Interviewer: We have a nanobody and its target, a Roadblock/LAMTOR2 domain-containing protein from Micromonosporaceae.

The target is: MASTTGPQFRIESVCDAVKSVAADGDAPTLVTLTATGATVTGRADVWPGGAPAADAIGATLAGMARLIARHPAMFDPTVAGYGVILPAERVAFAADRTGTTHHIQLPGVPTEPLRPDRWSAICDGLTAMINAAR

The starting nanobody is: QVQLVESGGGLVQAGGTLKLSCAASGSISSMDMMAWYRQAPGKQRELVASITEDGDTYYADSVKGRFTISKDNAENTLYLRMNSLKPEDTAVYYCKAFRIFEGASKSYWGQGTQVTVSS

Computed backbone of the complex, before any changes:
Amino acid sequence: MASTTGPQFRIESVCDAVKSVAADGDAPTLVTLTATGATVTGRADVWPGGAPAADAIGATLAGMARLIARHPAMFDPTVAGYGVILPAERVAFAADRTGTTHHIQLPGVPTEPLRPDRWSAICDGLTAMINAAR
Amino acid sequence: QVQLVESGGGLVQAGGTLKLSCAASGSISSMDMMAWYRQAPGKQRELVASITEDGDTYYADSVKGRFTISKDNAENTLYLRMNSLKPEDTAVYYCKAFRIFEGASKSYWGQGTQVTVSS
């Protein structure tokens, strides 16, 4: 039975983005995911006021979700997910349209491990973004 | 799957005390984090307090010193004791549990309980 759900991304696209981003430094990086790949939307200049500190990433993503919800005509229907890559914490996250948040452990030792409350807030923010992008 | 049911909300005078409970249908000892959130009319849902598996707690500045989060793993219940309540604490309060699996994360939310603080 063929699925009638919207576009889905492949986890390999997240892995590819991780390799590129991790080579360029430790800044948090937002990605937009489609069925064909990942687009890095920028590093510092995408985030309001520059790249957020680790404890503010989730709140910043929730704010982006509210902007998407207020401006639905700007939504690109090919978007299958949103993700964030955290090289310093050695982890990447991606939320899909089913409500699942995936994560990938990057190799190496994190400069500062991500606490579960920050992890949860990031997952919530990404989920809010993709839910708003209907 | 884990289901969460909040109770203990209600109407209380300013300066009063309430204790919220969140009963889980499964073991809470395996959760990486549990938390209380609230959403006041016309406002965004905000984190009130959280507790990690190993007992570390966090409180929003607006409730620090007045609210206490705790859990009872044997009873699979999360608590929020709210002292010195203010009208600004009026909101629907939500229980959240969060678990990290290999490769994925999962959030569980309750349906909420209303807290109303009259002046």
């Amino acid at each position: 039975m063929a699925s009638t759900t919207g576009p889905q991304f492949r986890i390999e696209s997240v892995c590819d983005a991780v390799k590129s981003v991790a080579a360029d430094g430790d800044a948090p990086t937002l990605v937009t995911l489609t069925a064909t790949g990942a687009t890095v939307t920028g590093r510092a200049d995408v985030w309001p006021g520059g790249a957020p500190a680790a404890d503010a990433i989730g709140a910043t993503l929730a704010g982006m979700a509210r902007l998407i919800a207020r401006h639905p005509a700007m939504f690109d229907p090919t978007v299958a997910g949103y993700g964030v890559i955290l090289p310093a914490e050695r982890v990447a996250f991606a939320a899909d349209r089913t409500g699942t948040t995936h994560h990938i452990q990057l190799p190496g030792v994190p400069t500062e491990p991500l606490r579960p409350d920050r992890w949860s807030a990031i997952c919530d923010g990404l989920t809010a973004m993709i839910n708003a992008a209907r | 799957q884990v289901q969460l049911v909040e109770s203990g909300g209600g109407l209380v005078q300013a300066g009063g005390t309430l204790k919220l409970s969140c009963a889980a249908s499964g073991s809470i000892s395996s959760m990486d984090m549990m938390a209380w959130y609230r959403q006041a009319p016309g406002k965004q849902r905000e984190l009130v307090a959280s507790i990690t598996e190993d007992g570390d707690t966090y409180y929003a500045d607006s409730v620090k010193g007045r609210f206490t989060i705790s859990k009872d793993n044997a009873e699979n219940t999360l608590y929020l004791r709210m002292n010195s309540l203010k009208p600004e604490d009026t909101a629907v309060y939500y229980c959240k549990a969060f678990r990290i699996f290999e490769g994925a994360s999962k959030s569980y939310w309750g349906q909420g309980t209303q807290v109303t603080v009259s002046s």

How does it sit?

Designer: Every structure and outcome here is computed, with no experiment to confirm it. Numbering runs sequentially along each chain rather than by an antibody scheme.

The binder mainly uses CDR3. Its F101, G103 and A104 backbones hydrogen-bond to target H103, and S105 pairs backbones with target T101 on the same strand. On a target helix, binder F98 rests against W119, S120 and C123, while binder I100 and S105 also meet W119. Binder K96 hydrogen-bonds to target S120 and forms a salt bridge with target D124, which binder S107 also reaches. Outside CDR3, binder D32, M33 and Q44 touch target P116, D117 and R66, respectively.

Interviewer: Is F98L/F101H a gain or a loss for binding, in your view?

Designer: Seemingly a loss, and the predicted drop is large. The variant has no reliable placement. Leucine offers less surface than the ring that covered target W119, S120 and C123, which may matter, though the more polar histidine at binder position 101 could also contribute.

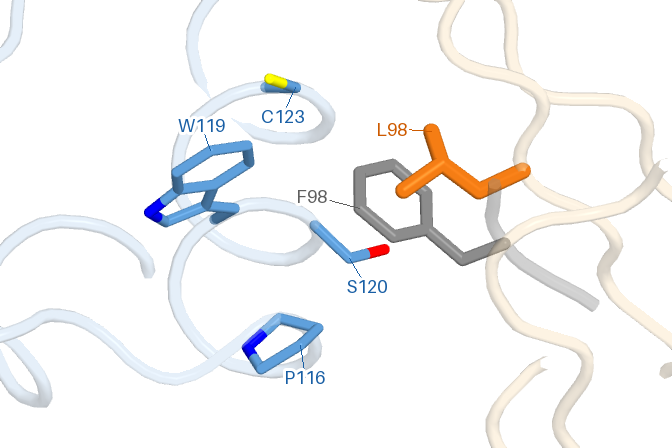
F98L beside target P116, W119, S120 and C123, with the old side chain gray, the new one orange and target residues blue. These views use one predicted model apiece and draw its polar contacts as dashes; the discussion ignores those that don't recur across predictions.

Interviewer: If S105R/S107I were built, would it beat the best design so far?

Designer: Probably not; it is predicted to fall far short. The binder's serines hydrogen-bonded to target W119 and D124, and now no convincing pose emerges. Arginine may be too long for the space, and isoleucine has no hydroxyl to offer the aspartate.

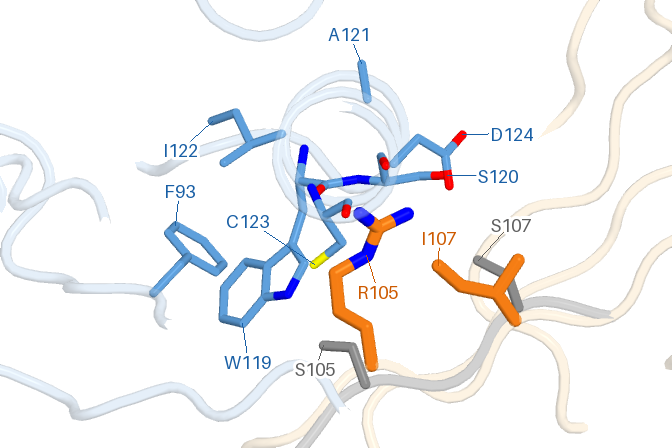
S105R/S107I overlaid on the earlier pose, near target W119, C123 and D124.

Interviewer: Good or bad for binding: F98Q/I100G?

Designer: Very bad, by prediction, with the binder's position left uncertain. Both original side chains lay against target W119. Making one polar and removing the other probably dismantles a hydrophobic patch.

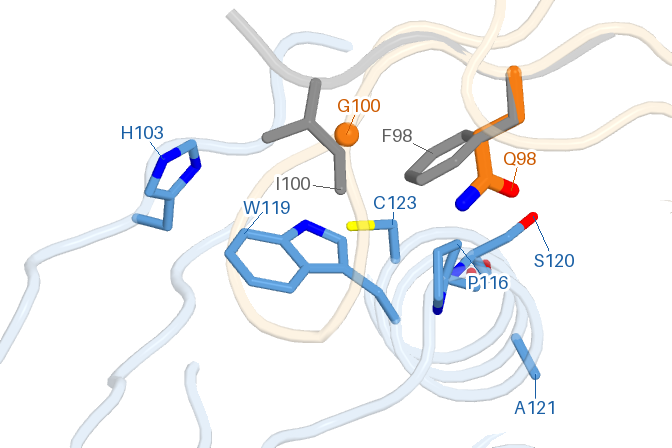
F98Q/I100G overlaid on the earlier pose, near target W119, S120 and C123.

Interviewer: Does T52D/G103Y outperform the best design so far?

Designer: Yes, it is predicted to, and both edits carry forward. Binder position 52 has no lasting target contact before or after. Tyrosine keeps glycine's backbone pairing with target H103, although another backbone bond to that histidine goes. Binder E102 takes over from A104 in bonding to it, binder Q44 gains a hydrogen bond to target R66, and binder M33 eases off target D117. Replacing flexible glycine may steady the loop, but this trial cannot separate the edits.

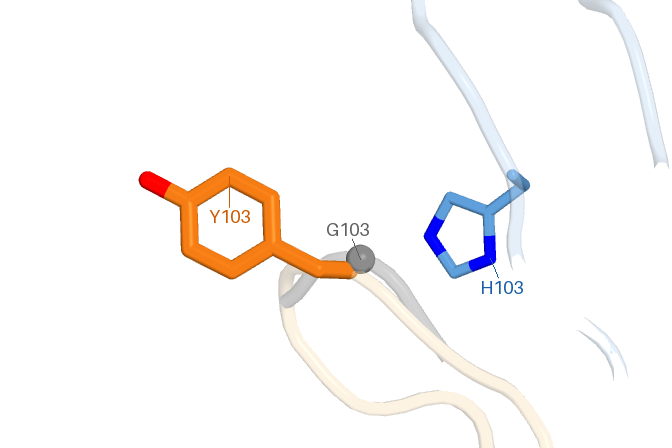
G103Y beside target H103.

Interviewer: What is the expected affinity change for M33W/S105N?

Designer: A large predicted decrease, with no dependable pose. Binder M33 only grazed target P116, D117 and S120, yet there may be no room for a rigid tryptophan. Asparagine could also disturb the snug spot where serine bonded to target T101 and W119.

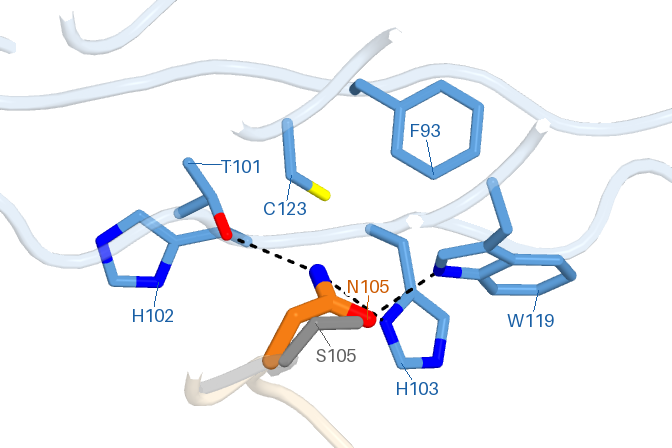
S105N near target T101, H103 and W119.

Interviewer: Does I100L/A104L make this a weaker binder?

Designer: Yes, much weaker in the prediction, which cannot place it convincingly. Leucine branches differently from isoleucine and may fit target W119 poorly. Binder A104 skimmed the target strand from T100 to H103, so added bulk there might hinder backbone pairing.

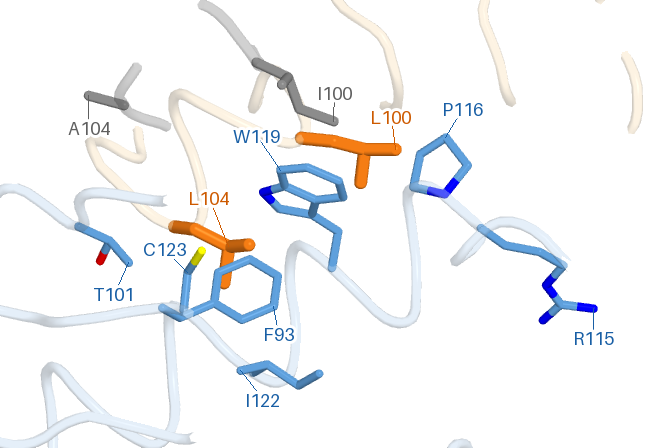
I100L/A104L overlaid on the earlier pose, near target T101, P116 and W119.

Interviewer: Would you call D56R/A104S a gain or a loss?

Designer: A predicted gain, so both edits join the best design so far. The contacts don't explain it. Binder position 56 makes no consistent contact either way, serine brushes the target strand just as alanine did, and binder S105 even loses its hydrogen bond to target W119.

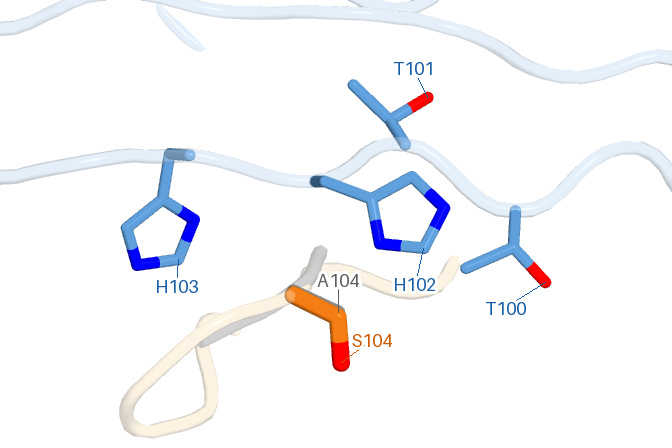
A104S beside target T100, T101, H102 and H103.

Interviewer: Would I100Y/Y103I, if built, beat that design?

Designer: Probably not; it is expected to fall well short, and its pose is unresolved. Tyrosine may be too large where binder I100 met target W119. Isoleucine at binder position 103 branches close to the backbone and might distort the pairing with target H103.

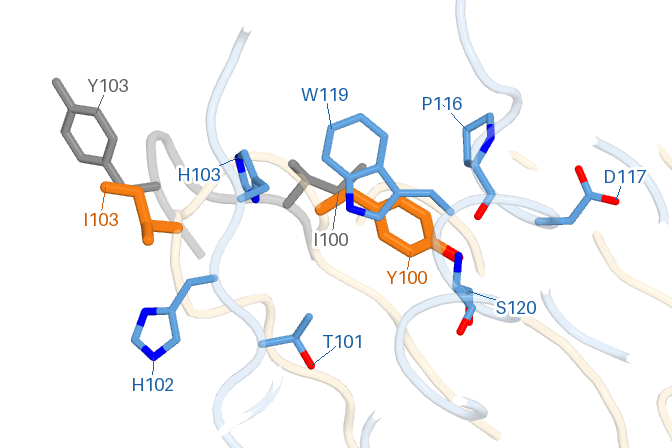
I100Y/Y103I overlaid on the earlier pose, near target H103, P116 and W119.

Interviewer: Is D32H/E102A good or bad for binding?

Designer: Bad, as modelled. Binder position 32 still grazes target P116, and alanine keeps glutamate's backbone bond to target H103. Two negative charges are gone, but the contacts show no clear cause.

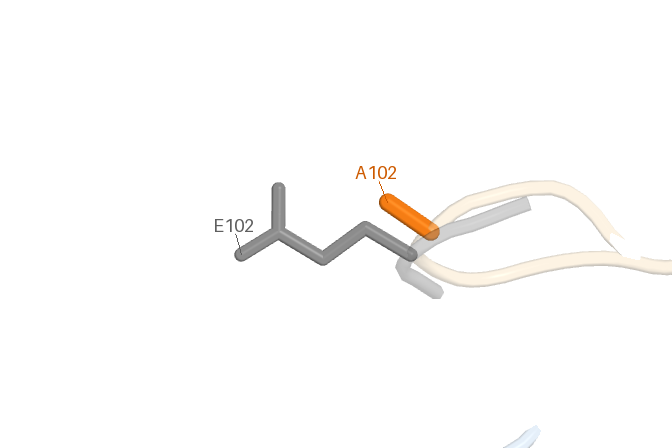
E102A, with no target residue close enough to be drawn.

Interviewer: Does I100F/F101T outperform the best design so far?

Designer: No, it is predicted to underperform badly, with no trustworthy pose. A ring at binder position 100 may crowd target W119. Binder F101 bonded to target H103 through its backbone, which threonine could also do, but a small polar side chain might support the loop less well.

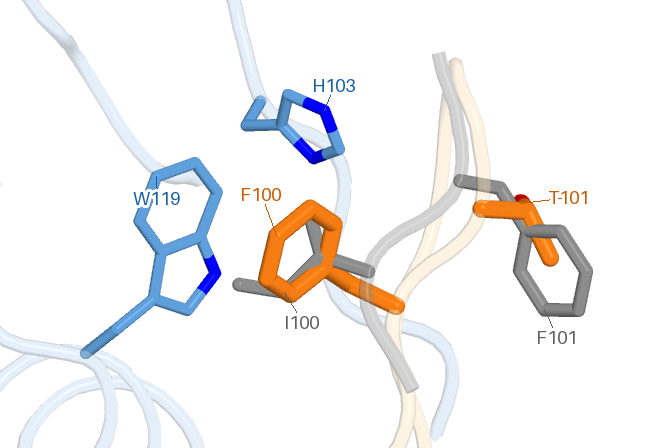
I100F/F101T beside target H103 and W119.

Interviewer: What affinity change is expected for F101T/S105Y?

Designer: A steep decrease is expected, and the binder has no clear placement. These positions held the target strand at H103 and T101. Tyrosine may be too bulky for serine's place, although F101T appears in the previous trial too and could account for both losses.

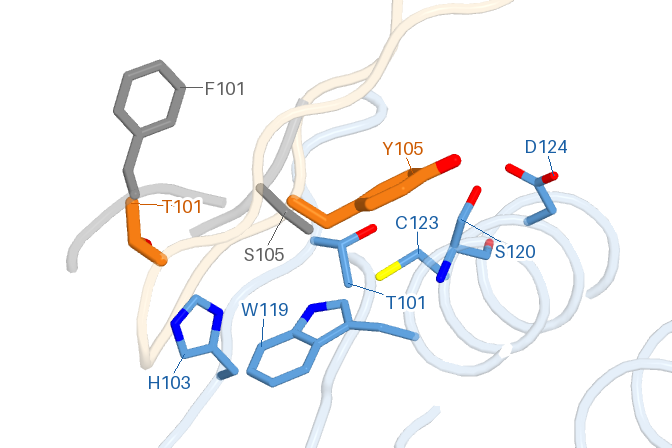
F101T/S105Y overlaid on the earlier pose, near target T101, H103 and W119.

Interviewer: I wonder whether Y103D/S104A weakens the binder.

Designer: Yes, greatly, according to the prediction. Binder Y103 paired with target H103 and binder S104 lay lightly alongside, but the variant's contacts are too uncertain to read. Aspartate adds a charge and generally suits strand pairing poorly, either of which might unsettle this segment.

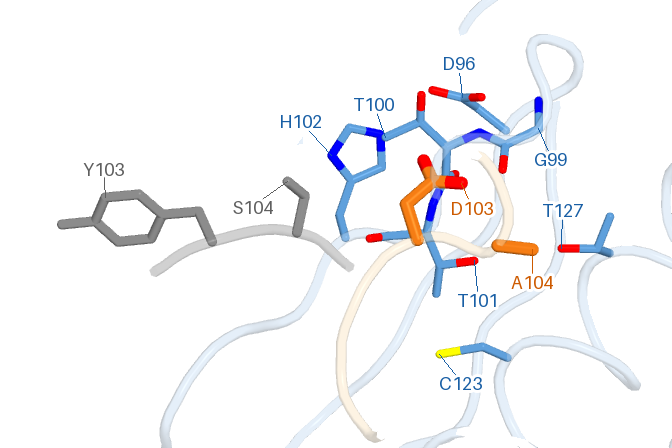
Y103D/S104A overlaid on the earlier pose, near target D96, T100, T101 and H102.

Interviewer: And Y103G/S104A, a gain or a loss?

Designer: Seemingly a loss in predicted binding. Glycine keeps the pairing with target H103, binder A104 bonds to that histidine in place of E102, and binder S105 regains its bond to target W119. Restoring these starting residues still costs something, suggesting that tyrosine, serine or both are useful. This variant differs from the previous one only at binder position 103, so aspartate appears responsible for that steeper fall.

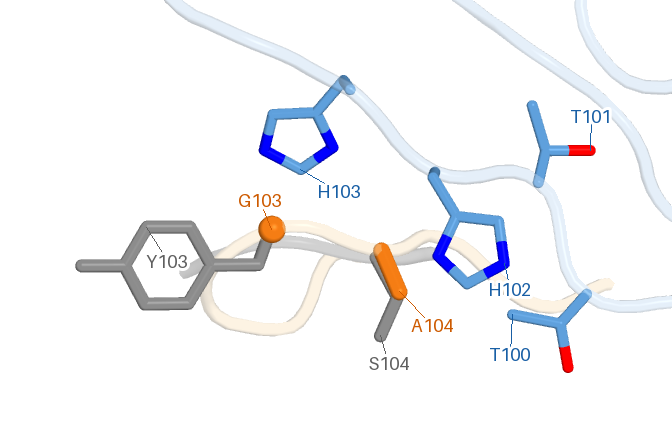
Y103G/S104A beside target T100, T101, H102 and H103.

Interviewer: Assuming Y58N/F101L were built, would it beat the best design so far?

Designer: Most likely yes, by prediction, and both edits are kept. Leucine preserves the backbone bond to target H103, so that bond needs no aromatic side chain. Binder position 58 shifts its light contact from target R115 and D117 to D117 and R118. Binder D32 settles against target P116, and binder S104 gains a backbone bond to target H103. A closer fit may outweigh a new pairing of like charges, binder R56 near target R115, but neither edit can take sole credit.

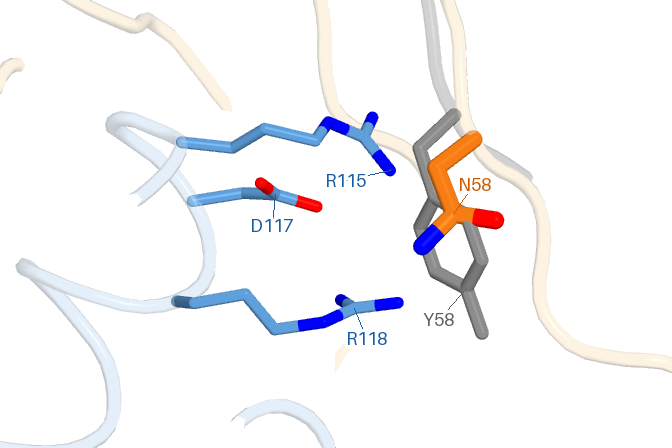
Y58N near target R115, D117 and R118.

Interviewer: Good or bad for binding: D32F/N58H?

Designer: Bad, by a wide predicted margin, leaving no credible pose. Binder D32 sat against target P116, and binder N58 brushed target D117 and R118. Rings may fit this charged stretch poorly, and losing an acid near its arginines could also hurt.

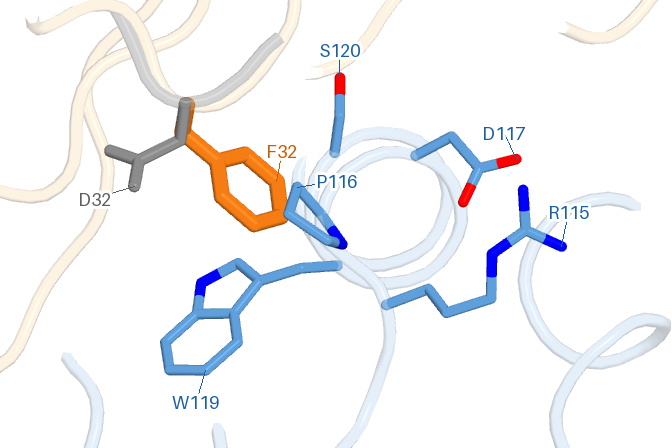
D32F overlaid on the earlier pose, near target R115, P116 and D117.

Interviewer: Which design is best overall?

Designer: The one carrying T52D/D56R/Y58N/F101L/G103Y/A104S. It is predicted to bind far better than the start, with moderate confidence in its interface.

Its sequence is: QVQLVESGGGLVQAGGTLKLSCAASGSISSMDMMAWYRQAPGKQRELVASIDEDGRTNYADSVKGRFTISKDNAENTLYLRMNSLKPEDTAVYYCKAFRILEYSSKSYWGQGTQVTVSS

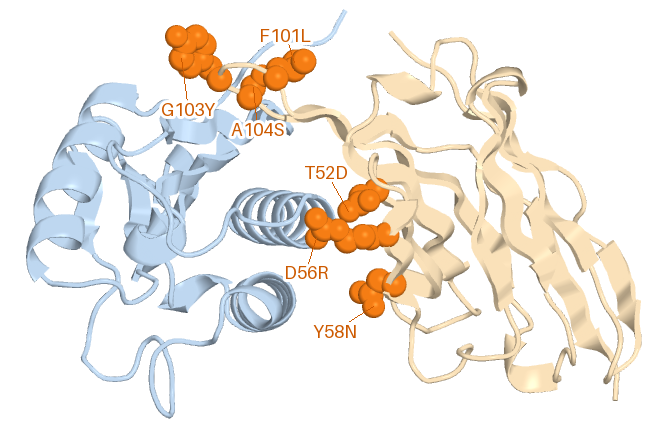
The whole final complex, with the target pale blue, the binder pale orange and side chains that differ from the start as orange spheres.

Interviewer: What does this target want from a binder?

Designer: The predictions favor a CDR3 that grips both a strand and a helix. Binder residues 101 to 105 offer their backbone to target T101 and H103. The preferred version has hydrophobic leucine at binder position 101, tyrosine at 103 and small serines at 104 and 105, with S105 also bonding to target W119.

On the helix, they favor the binder's aromatic F98 and branched I100 against target W119, with binder K96 reaching target S120 and D124. Binder D32 and M33 cover target P116 and D117, and binder Q44 bonds to target R66. The case for K96 and Q44 rests on contacts alone, since neither is edited.

They disfavor variants that replace binder F98 or I100, enlarge S105, put aspartate at 103 or give up D32. Because the edits come in pairs, most of these preferences are inferences, but every predicted gain leaves F98, I100 and S105 in place and keeps the backbone paired with the target strand.